# Substitutions in a minibinder against FlgN

The target is the flagellar export chaperone FlgN from an unclassified Colwellia.

Target sequence: MAALAAEQLIAQQLLNLQQLEHLLSVEKEILQQQDPEALISVTEQKRALLEAIQKLDEQNAQNILVKNEIASGIHHKDITEIEAILLRCKDKNHINGQIIQHSSLAAERMKNSLLENHNRSSMTYNSKGKKSGGLSSLGIKA

Starting binder: MDSFAEFDEEEGYLYFRVRGREYFFFAPWMDRDDARDLALLLVYLLYNGGSISYEEVEELYESLSQ

Co-folded model of the target and the binder:
Amino acid sequence: MAALAAEQLIAQQLLNLQQLEHLLSVEKEILQQQDPEALISVTEQKRALLEAIQKLDEQNAQNILVKNEIASGIHHKDITEIEAILLRCKDKNHINGQIIQHSSLAAERMKNSLLENHNRSSMTYNSKGKKSGGLSSLGIKA
Amino acid sequence: MDSFAEFDEEEGYLYFRVRGREYFFFAPWMDRDDARDLALLLVYLLYNGGSISYEEVEELYESLSQ
Repeated sequence: MAALAAEQLIAQQLLNLQQLEHLLSVEKEILQQQDPEALISVTEQKRALLEAIQKLDEQNAQNILVKNEIASGIHHKDITEIEAILLRCKDKNHINGQIIQHSSLAAERMKNSLLENHNRSSMTYNSKGKKSGGLSSLGIKA
Repeated sequence: MDSFAEFDEEEGYLYFRVRGREYFFFAPWMDRDDARDLALLLVYLLYNGGSISYEEVEELYESLSQ
């Protein structure tokens, strides 16, 4: 029997987050190039990776062996690196969000012009509370 | 109608379909306004690049207006 050690689960999440940081940098470049096919592709890759990160985080949150090993401090280096990557990902995602917001202004004007021929209705925005980008199974908040 | 877009509030995905290709954007890390802005941008860029027709833009933007 080979149960996944906490070390292996933490290493996999570290790898996932390194991939996410890279993908966020690629997304920024694609947004600046305004390449729609590339943007669709990177968004699909980002979705799949975020789902994998969340699934592993949920599994680790339910794993008492992982929780105990983290509390012991044995994985301090990896957890510190995970936290650092999460903070960088949060910053990069914020920048990409600002680029999207700025870049969509022309699209909004086209949409509004197009819909005036059909007695355009007001658009209603719903506000949600912000979601933390941290990994709760590791005690990290970002 | 082969082109439409919608935000799936239950699953948190922005979904749209262009000529039989389906696209999903994961919304739990993105609020609804940001996901909508991304969808508007993608439609705009696809149209300007000649990948979709004006009629497809009309259908997609009407879908996104709800």

All structures and effects on binding described here are computed, not measured.

## Step 1: Asp33 to Trp and Arg36 to Val

What happens when two charged residues in the binder's first helix become hydrophobic?

Prediction: The pair ranks worse than the starting design, which remains the template, the best design so far. Val36 meets target Met123 but gives up arginine's salt bridge to target Glu108. Asp33 grazed target Tyr125, while Trp33 finds no lasting partner. Neither substitution can be blamed alone.

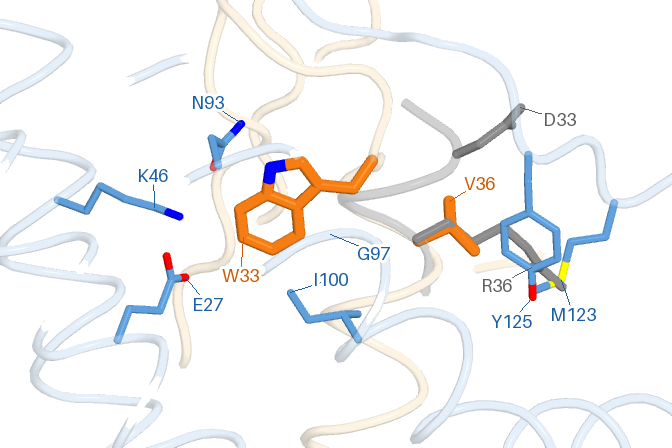
Asp33 to Trp and Arg36 to Val near target Met123 and Tyr125, with the old binder overlaid on the new pose, old side chains gray, new ones orange and target residues blue. Here and below, any dashes link polar atoms that lie close in one sampled model; the text counts only contacts that most of the models share.

## Step 2: Arg36 to Trp

How does tryptophan alone fare at binder position 36?

Prediction: The rank is essentially unchanged, and the template stays. The binder repositions, losing the bridge to target Glu108, and Trp36 only brushes target Lys111. Relief of arginine's repulsion with that lysine may offset the loss.

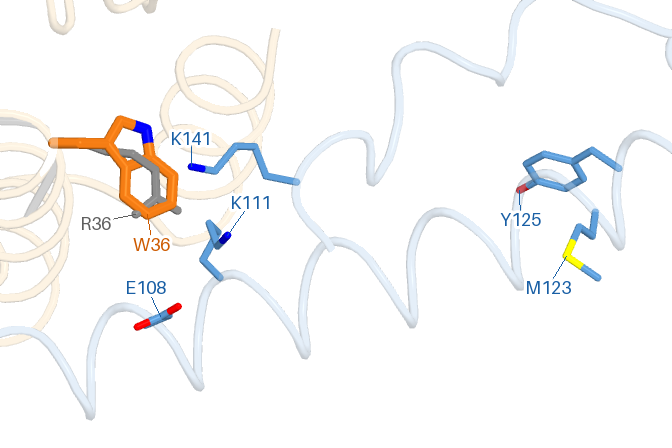
Arg36 to Trp, with target Glu108 and Lys111.

## Step 3: Phe26 to Gly and Asp37 to Ala

What follows from trimming side chains in a binder loop and the first helix?

Prediction: Together they are expected to enhance affinity, and both enter the template. Phe26 lay against target Arg47 and Glu51, whereas glycine hardly reaches Arg47. Asp37 sat against target Ser104, near the like-charged Glu108, whereas alanine rests on target Gln101. Binder Trp29 gains target Cys89 and Lys90, and binder Asp33 gains a backbone hydrogen bond to Gln101. Reduced repulsion, a more flexible loop or both could be responsible.

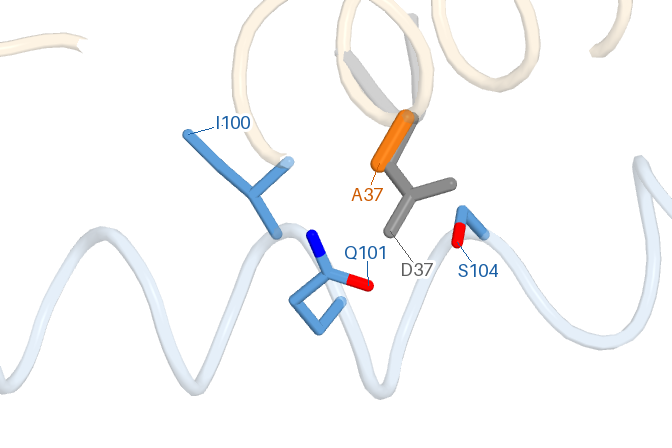
Asp37 to Ala, with target Ile100, Gln101 and Ser104.

## Step 4: Leu40 to Phe

Does an aromatic ring suit this first-helix position?

Prediction: The variant ranks lower and is set aside. Either side chain lies against target Lys111. Binder Asp34 gains target Gly97, and binder Arg36 is no longer near Lys111, so the contacts offer no clear explanation.

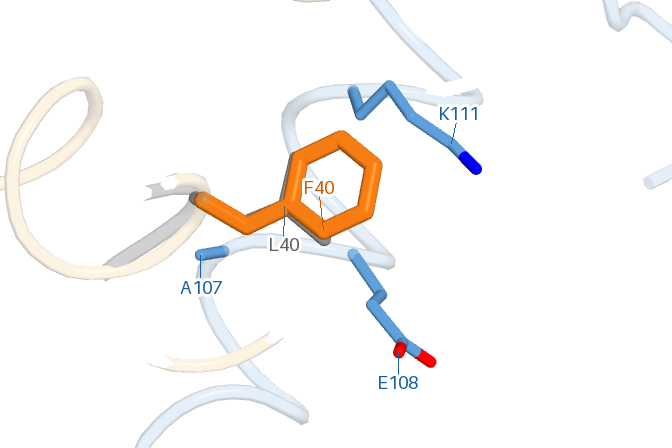
Leu40 to Phe, with target Ala107, Glu108 and Lys111.

## Step 5: Tyr47 to Leu

Can leucine stand in for tyrosine late in the first helix?

Prediction: This is computed to be strongly unfavorable, so Tyr47 stays. Leucine still touches target Met110, but the binder sits differently. Tyrosine's broad ring or its hydroxyl may help set the orientation.

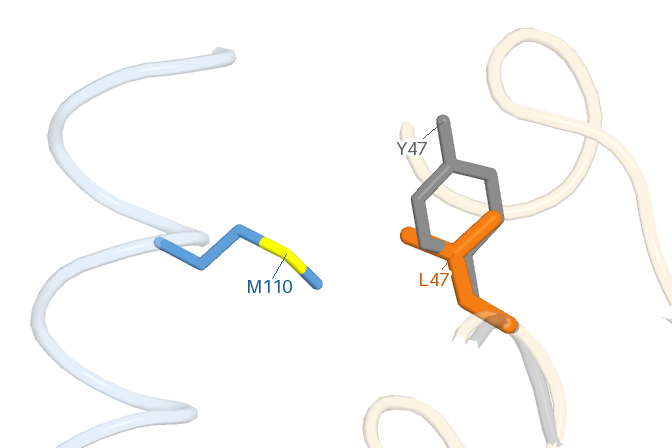
Tyr47 to Leu, with target Met110.

## Step 6: Glu58 to Leu

What does exchanging an acid for leucine do in the binder's second helix?

Prediction: The design ranks far higher and becomes the template. Glutamate's hydrogen bond to target His118 gives way to leucine packing against that histidine, and binder Tyr23 gains target Glu44. Nonpolar contact may suit this site because it avoids the cost of stripping water from a carboxylate.

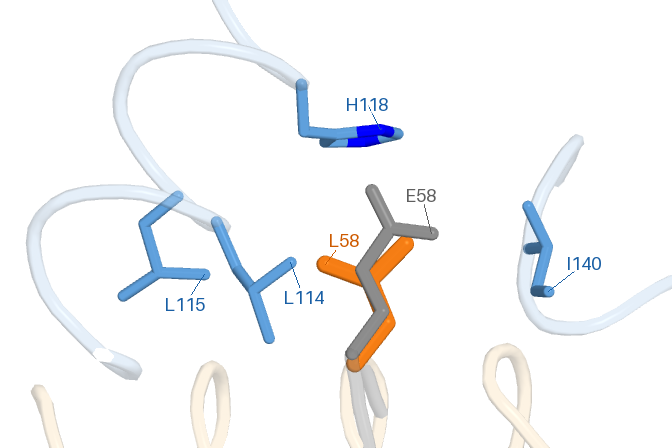
Glu58 to Leu, with target Leu114, Leu115 and His118.

## Step 7: Leu46 to Ile and Ser65 to Gln

How do two chemically modest substitutions, one in each helix, compare with the template?

Prediction: They rank far worse and are dropped. In the template, Leu46 touches target Pro36, and Ser65 skims target Lys111 and Leu115. The variant cannot be placed reliably on the target, leaving its contacts and the cause unknown.

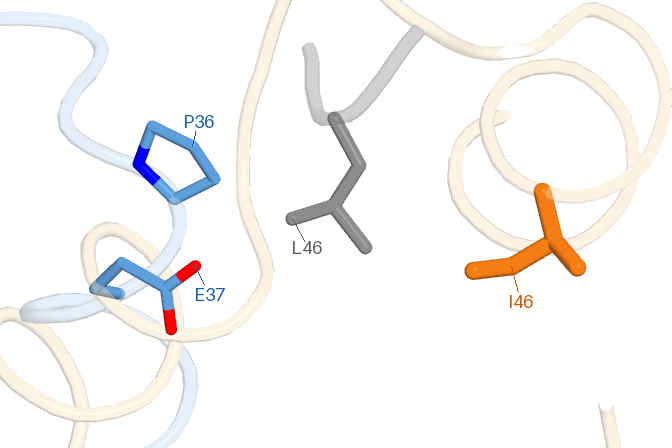
Leu46 to Ile near target Pro36 and Glu37, with the variant overlaid on the template's pose.

## Step 8: Ala27 to Ser and Glu55 to Asn

What is the effect of neutral polar residues in the loop and second helix?

Prediction: The pair is expected to reduce affinity and is not kept. Ser27 touches target Arg47 without the backbone hydrogen bond that Ala27 made, although binder Phe24 gains one. Asn55 loses glutamate's contact with target Ile140, and binder Leu40 and Leu42 part from target Lys111 and Leu39, respectively. Either substitution could contribute.

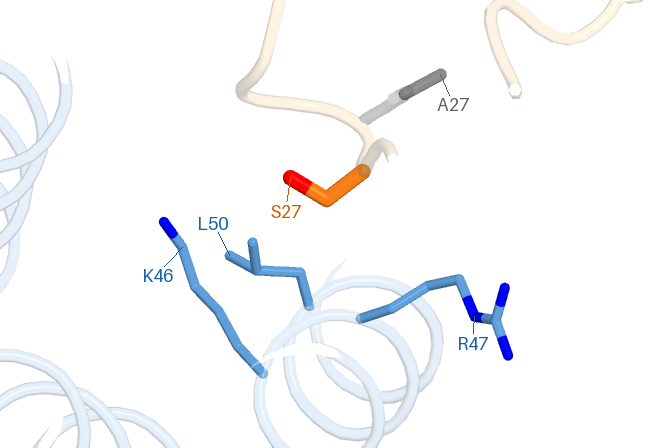
Ala27 to Ser, with target Lys46, Arg47 and Leu50.

## Step 9: Tyr13 to Trp and Glu55 to Met

What if methionine takes position 55, alongside a larger ring on the binder's second strand?

Prediction: The result ranks far lower, leaving the template unchanged. Tyr13's faint contact with target Arg47 disappears, as does Glu55's with target Ile140. Methionine, though hydrophobic, does not settle against that isoleucine.

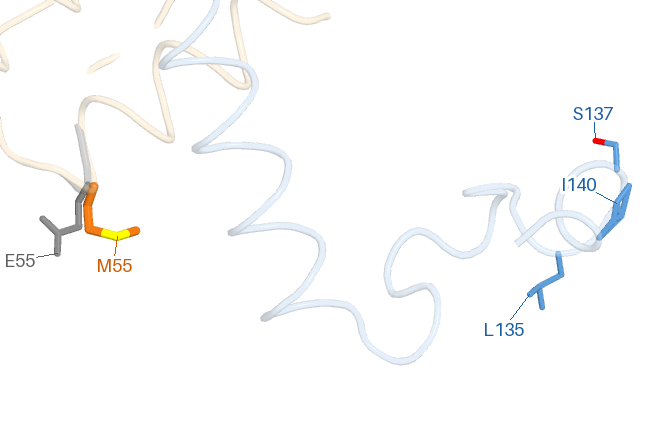
Glu55 to Met, with target Leu135, Ser137 and Ile140.

## Step 10: Leu45 to Phe and Val57 to Phe

How does the binder respond to a new phenylalanine in each helix?

Prediction: The combination is computed to be highly unfavorable and is discarded. Phe45 adds target Leu39 to leucine's partners, Gln34 and Pro36. Val57 lightly touched target Met110 and Leu114, while Phe57 meets Lys111. The binder moves, and its Trp29 loses target Lys90 and a backbone hydrogen bond to Asn93. Added bulk may disturb the fit elsewhere.

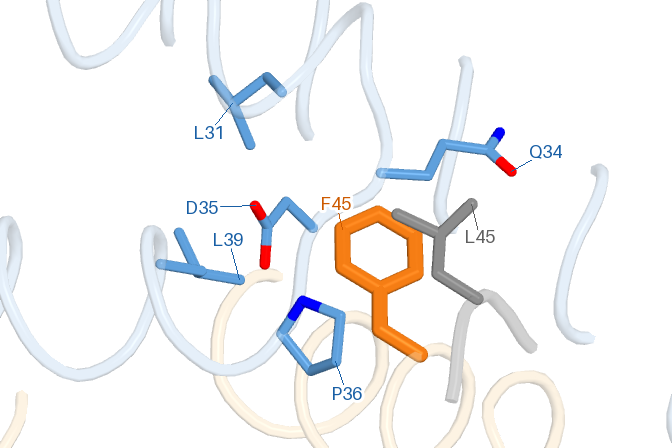
Leu45 to Phe, with target Gln34, Pro36 and Leu39.

## Step 11: Gly26 to Pro and Leu45 to Phe

And if Phe45 is paired with a loop proline?

Prediction: This pair ranks far worse too and is dropped. Pro26 engages target Arg47 more than glycine did, and Phe45 again adds target Leu39. However, binder Pro28 loses target Leu50, and binder Trp29 loses target Leu86 and Cys89. Both Phe45 variants loosen this loop's contacts, though neither isolates the cause.

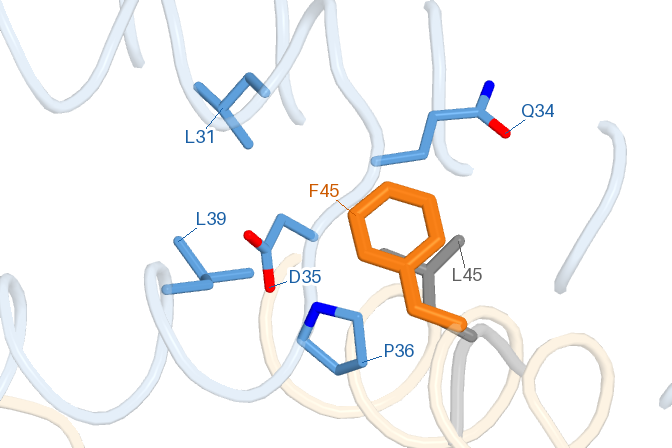
Leu45 to Phe, with target Leu31, Gln34, Pro36 and Leu39.

## Step 12: Tyr13 to Trp

What does the second-strand tryptophan do by itself?

Prediction: It ranks lower, so Tyr13 stays. Only a glancing contact with target Arg47 is lost, which explains little. The larger drop in step 9 suggests that Glu55 to Met carries its own cost.

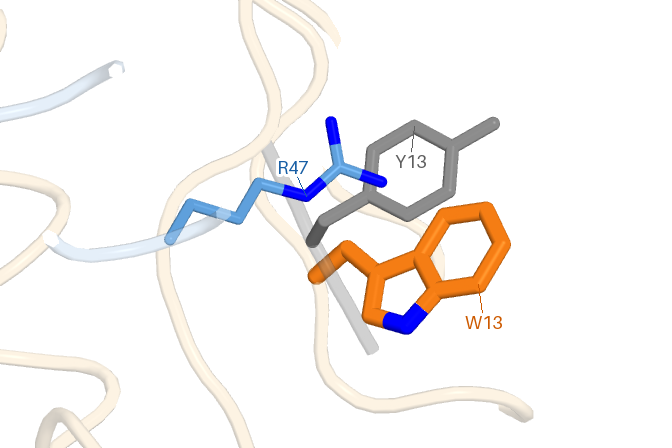
Tyr13 to Trp, with target Arg47.

## Step 13: Tyr47 to Phe and Glu62 to Lys

What comes of removing a first-helix hydroxyl and reversing a second-helix charge?

Prediction: These substitutions are expected to reduce affinity sharply, and neither is kept. Phe47 retains target Met110. Lys62 retains target Leu115 but lacks glutamate's hydrogen bond to His118, and binder Arg19 loses its salt bridge to target Glu37. The polar losses may matter, as may the missing hydroxyl.

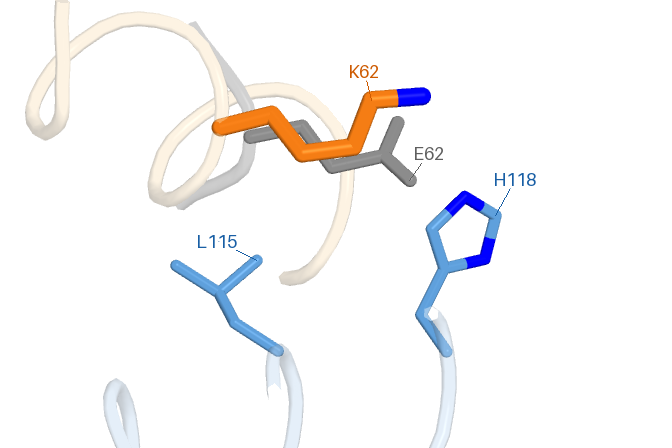
Glu62 to Lys, with target Leu115 and His118.

## Step 14: Trp29 to His

Can a smaller, more polar ring serve in the binder's loop?

Prediction: Histidine ranks far worse, and Trp29 stays. Tryptophan nestles among target Leu20, Leu50, Leu86, Cys89, Lys90 and Asn93, with a backbone hydrogen bond to Asn93. Histidine reaches only target Leu50 and Glu51, and probably cannot fill this largely nonpolar pocket.

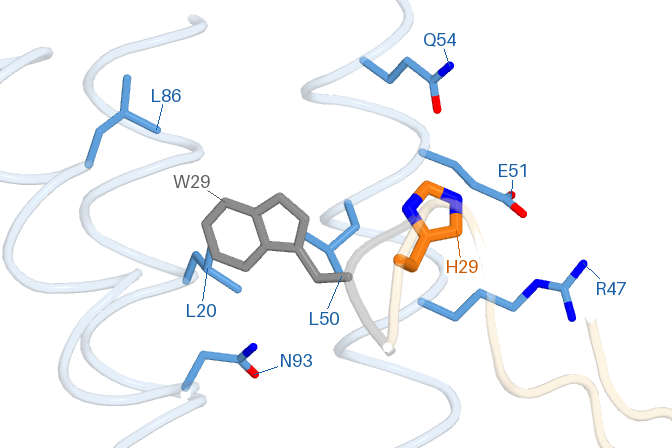
Trp29 to His, with target Leu20, Leu50, Glu51, Leu86 and Asn93.

## Step 15: Trp29 to His and Tyr54 to Glu

Does a second-helix acid change how His29 fares?

Prediction: The design again ranks far lower than the template and is rejected. Glu54 keeps tyrosine's contact with target Leu114, but the binder is displaced and His29 merely grazes target Gln54. The vacated pocket is a likely cause, while Glu54's share is unclear.

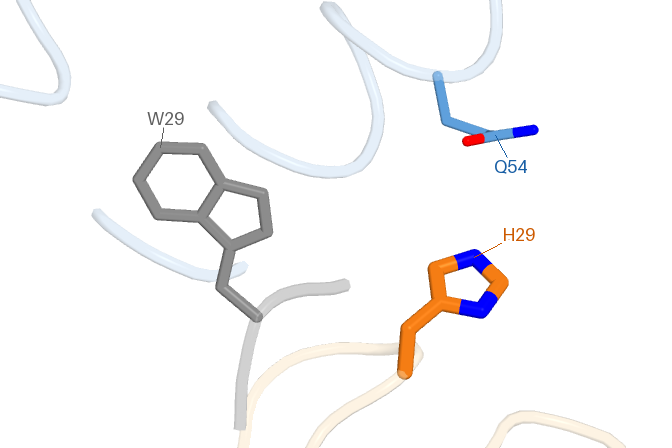
Trp29 to His near target Gln54, with the old binder overlaid on the new pose.

## Step 16: Phe24 to Ser and Leu45 to Lys

What if hydrophobic residues in the third strand and first helix turn polar?

Prediction: The exchange is computed to be very unfavorable and is not adopted. Ser24 hydrogen-bonds to target Arg47, where phenylalanine packed. Lys45 keeps target Gln34 and Pro36, adds Leu39 and hydrogen-bonds to the backbone of target Leu31 and Gln33. The new bonds may not repay the cost of burying polar groups.

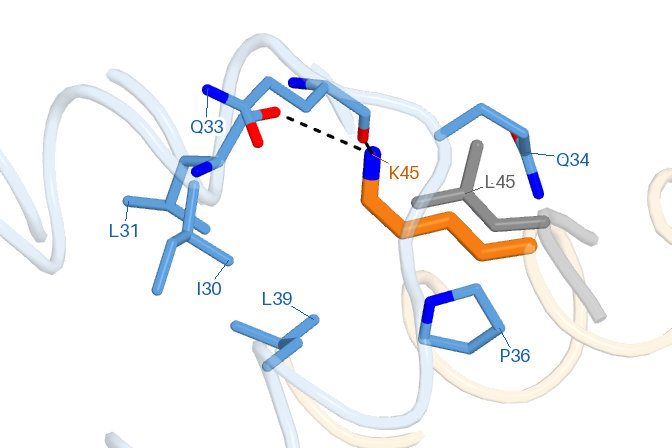
Leu45 to Lys, with target Leu31, Gln33, Gln34 and Pro36.

## What the predictions favor

The best design is the template from step 6. It carries Phe26 to Gly, Asp37 to Ala and Glu58 to Leu, and ranks far better than the start.

Final binder: MDSFAEFDEEEGYLYFRVRGREYFFGAPWMDRDDARALALLLVYLLYNGGSISYEEVLELYESLSQ

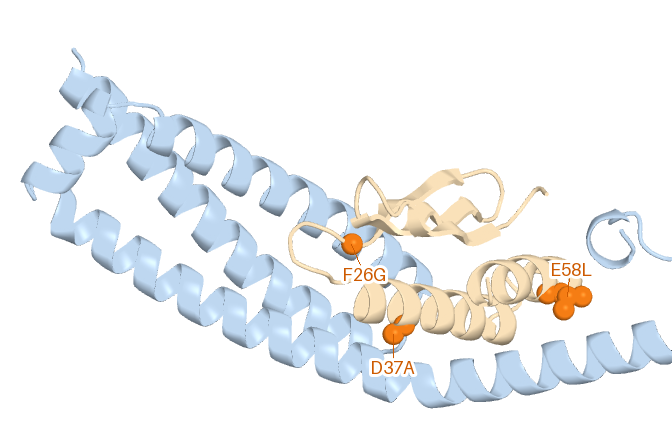
The final complex, with the target pale blue, the binder pale orange and side chains that differ from the start as orange spheres.

The predictions favor a large aromatic at binder position 29, in the pocket around target Leu20, Leu50 and Leu86. Along the first helix, leucines 38, 42, 45 and 46 cover the target's Pro36 and Leu39 region, while Tyr44 and Tyr47 meet target Met110. Small residues at 26 and 37 are favored as a pair. In the second helix, Tyr54 and Tyr61 rest on target Leu114, and nonpolar Leu58 is preferred against target His118, with binder Glu62 supplying a hydrogen bond.

The predictions discourage shrinking binder Trp29, replacing Tyr47 with leucine and enlarging Tyr13 or Leu40. Replacing Leu45 or Glu55 also ranks poorly, though only paired substitutions test this. Extra local contacts or hydrogen bonds do not by themselves raise predicted affinity.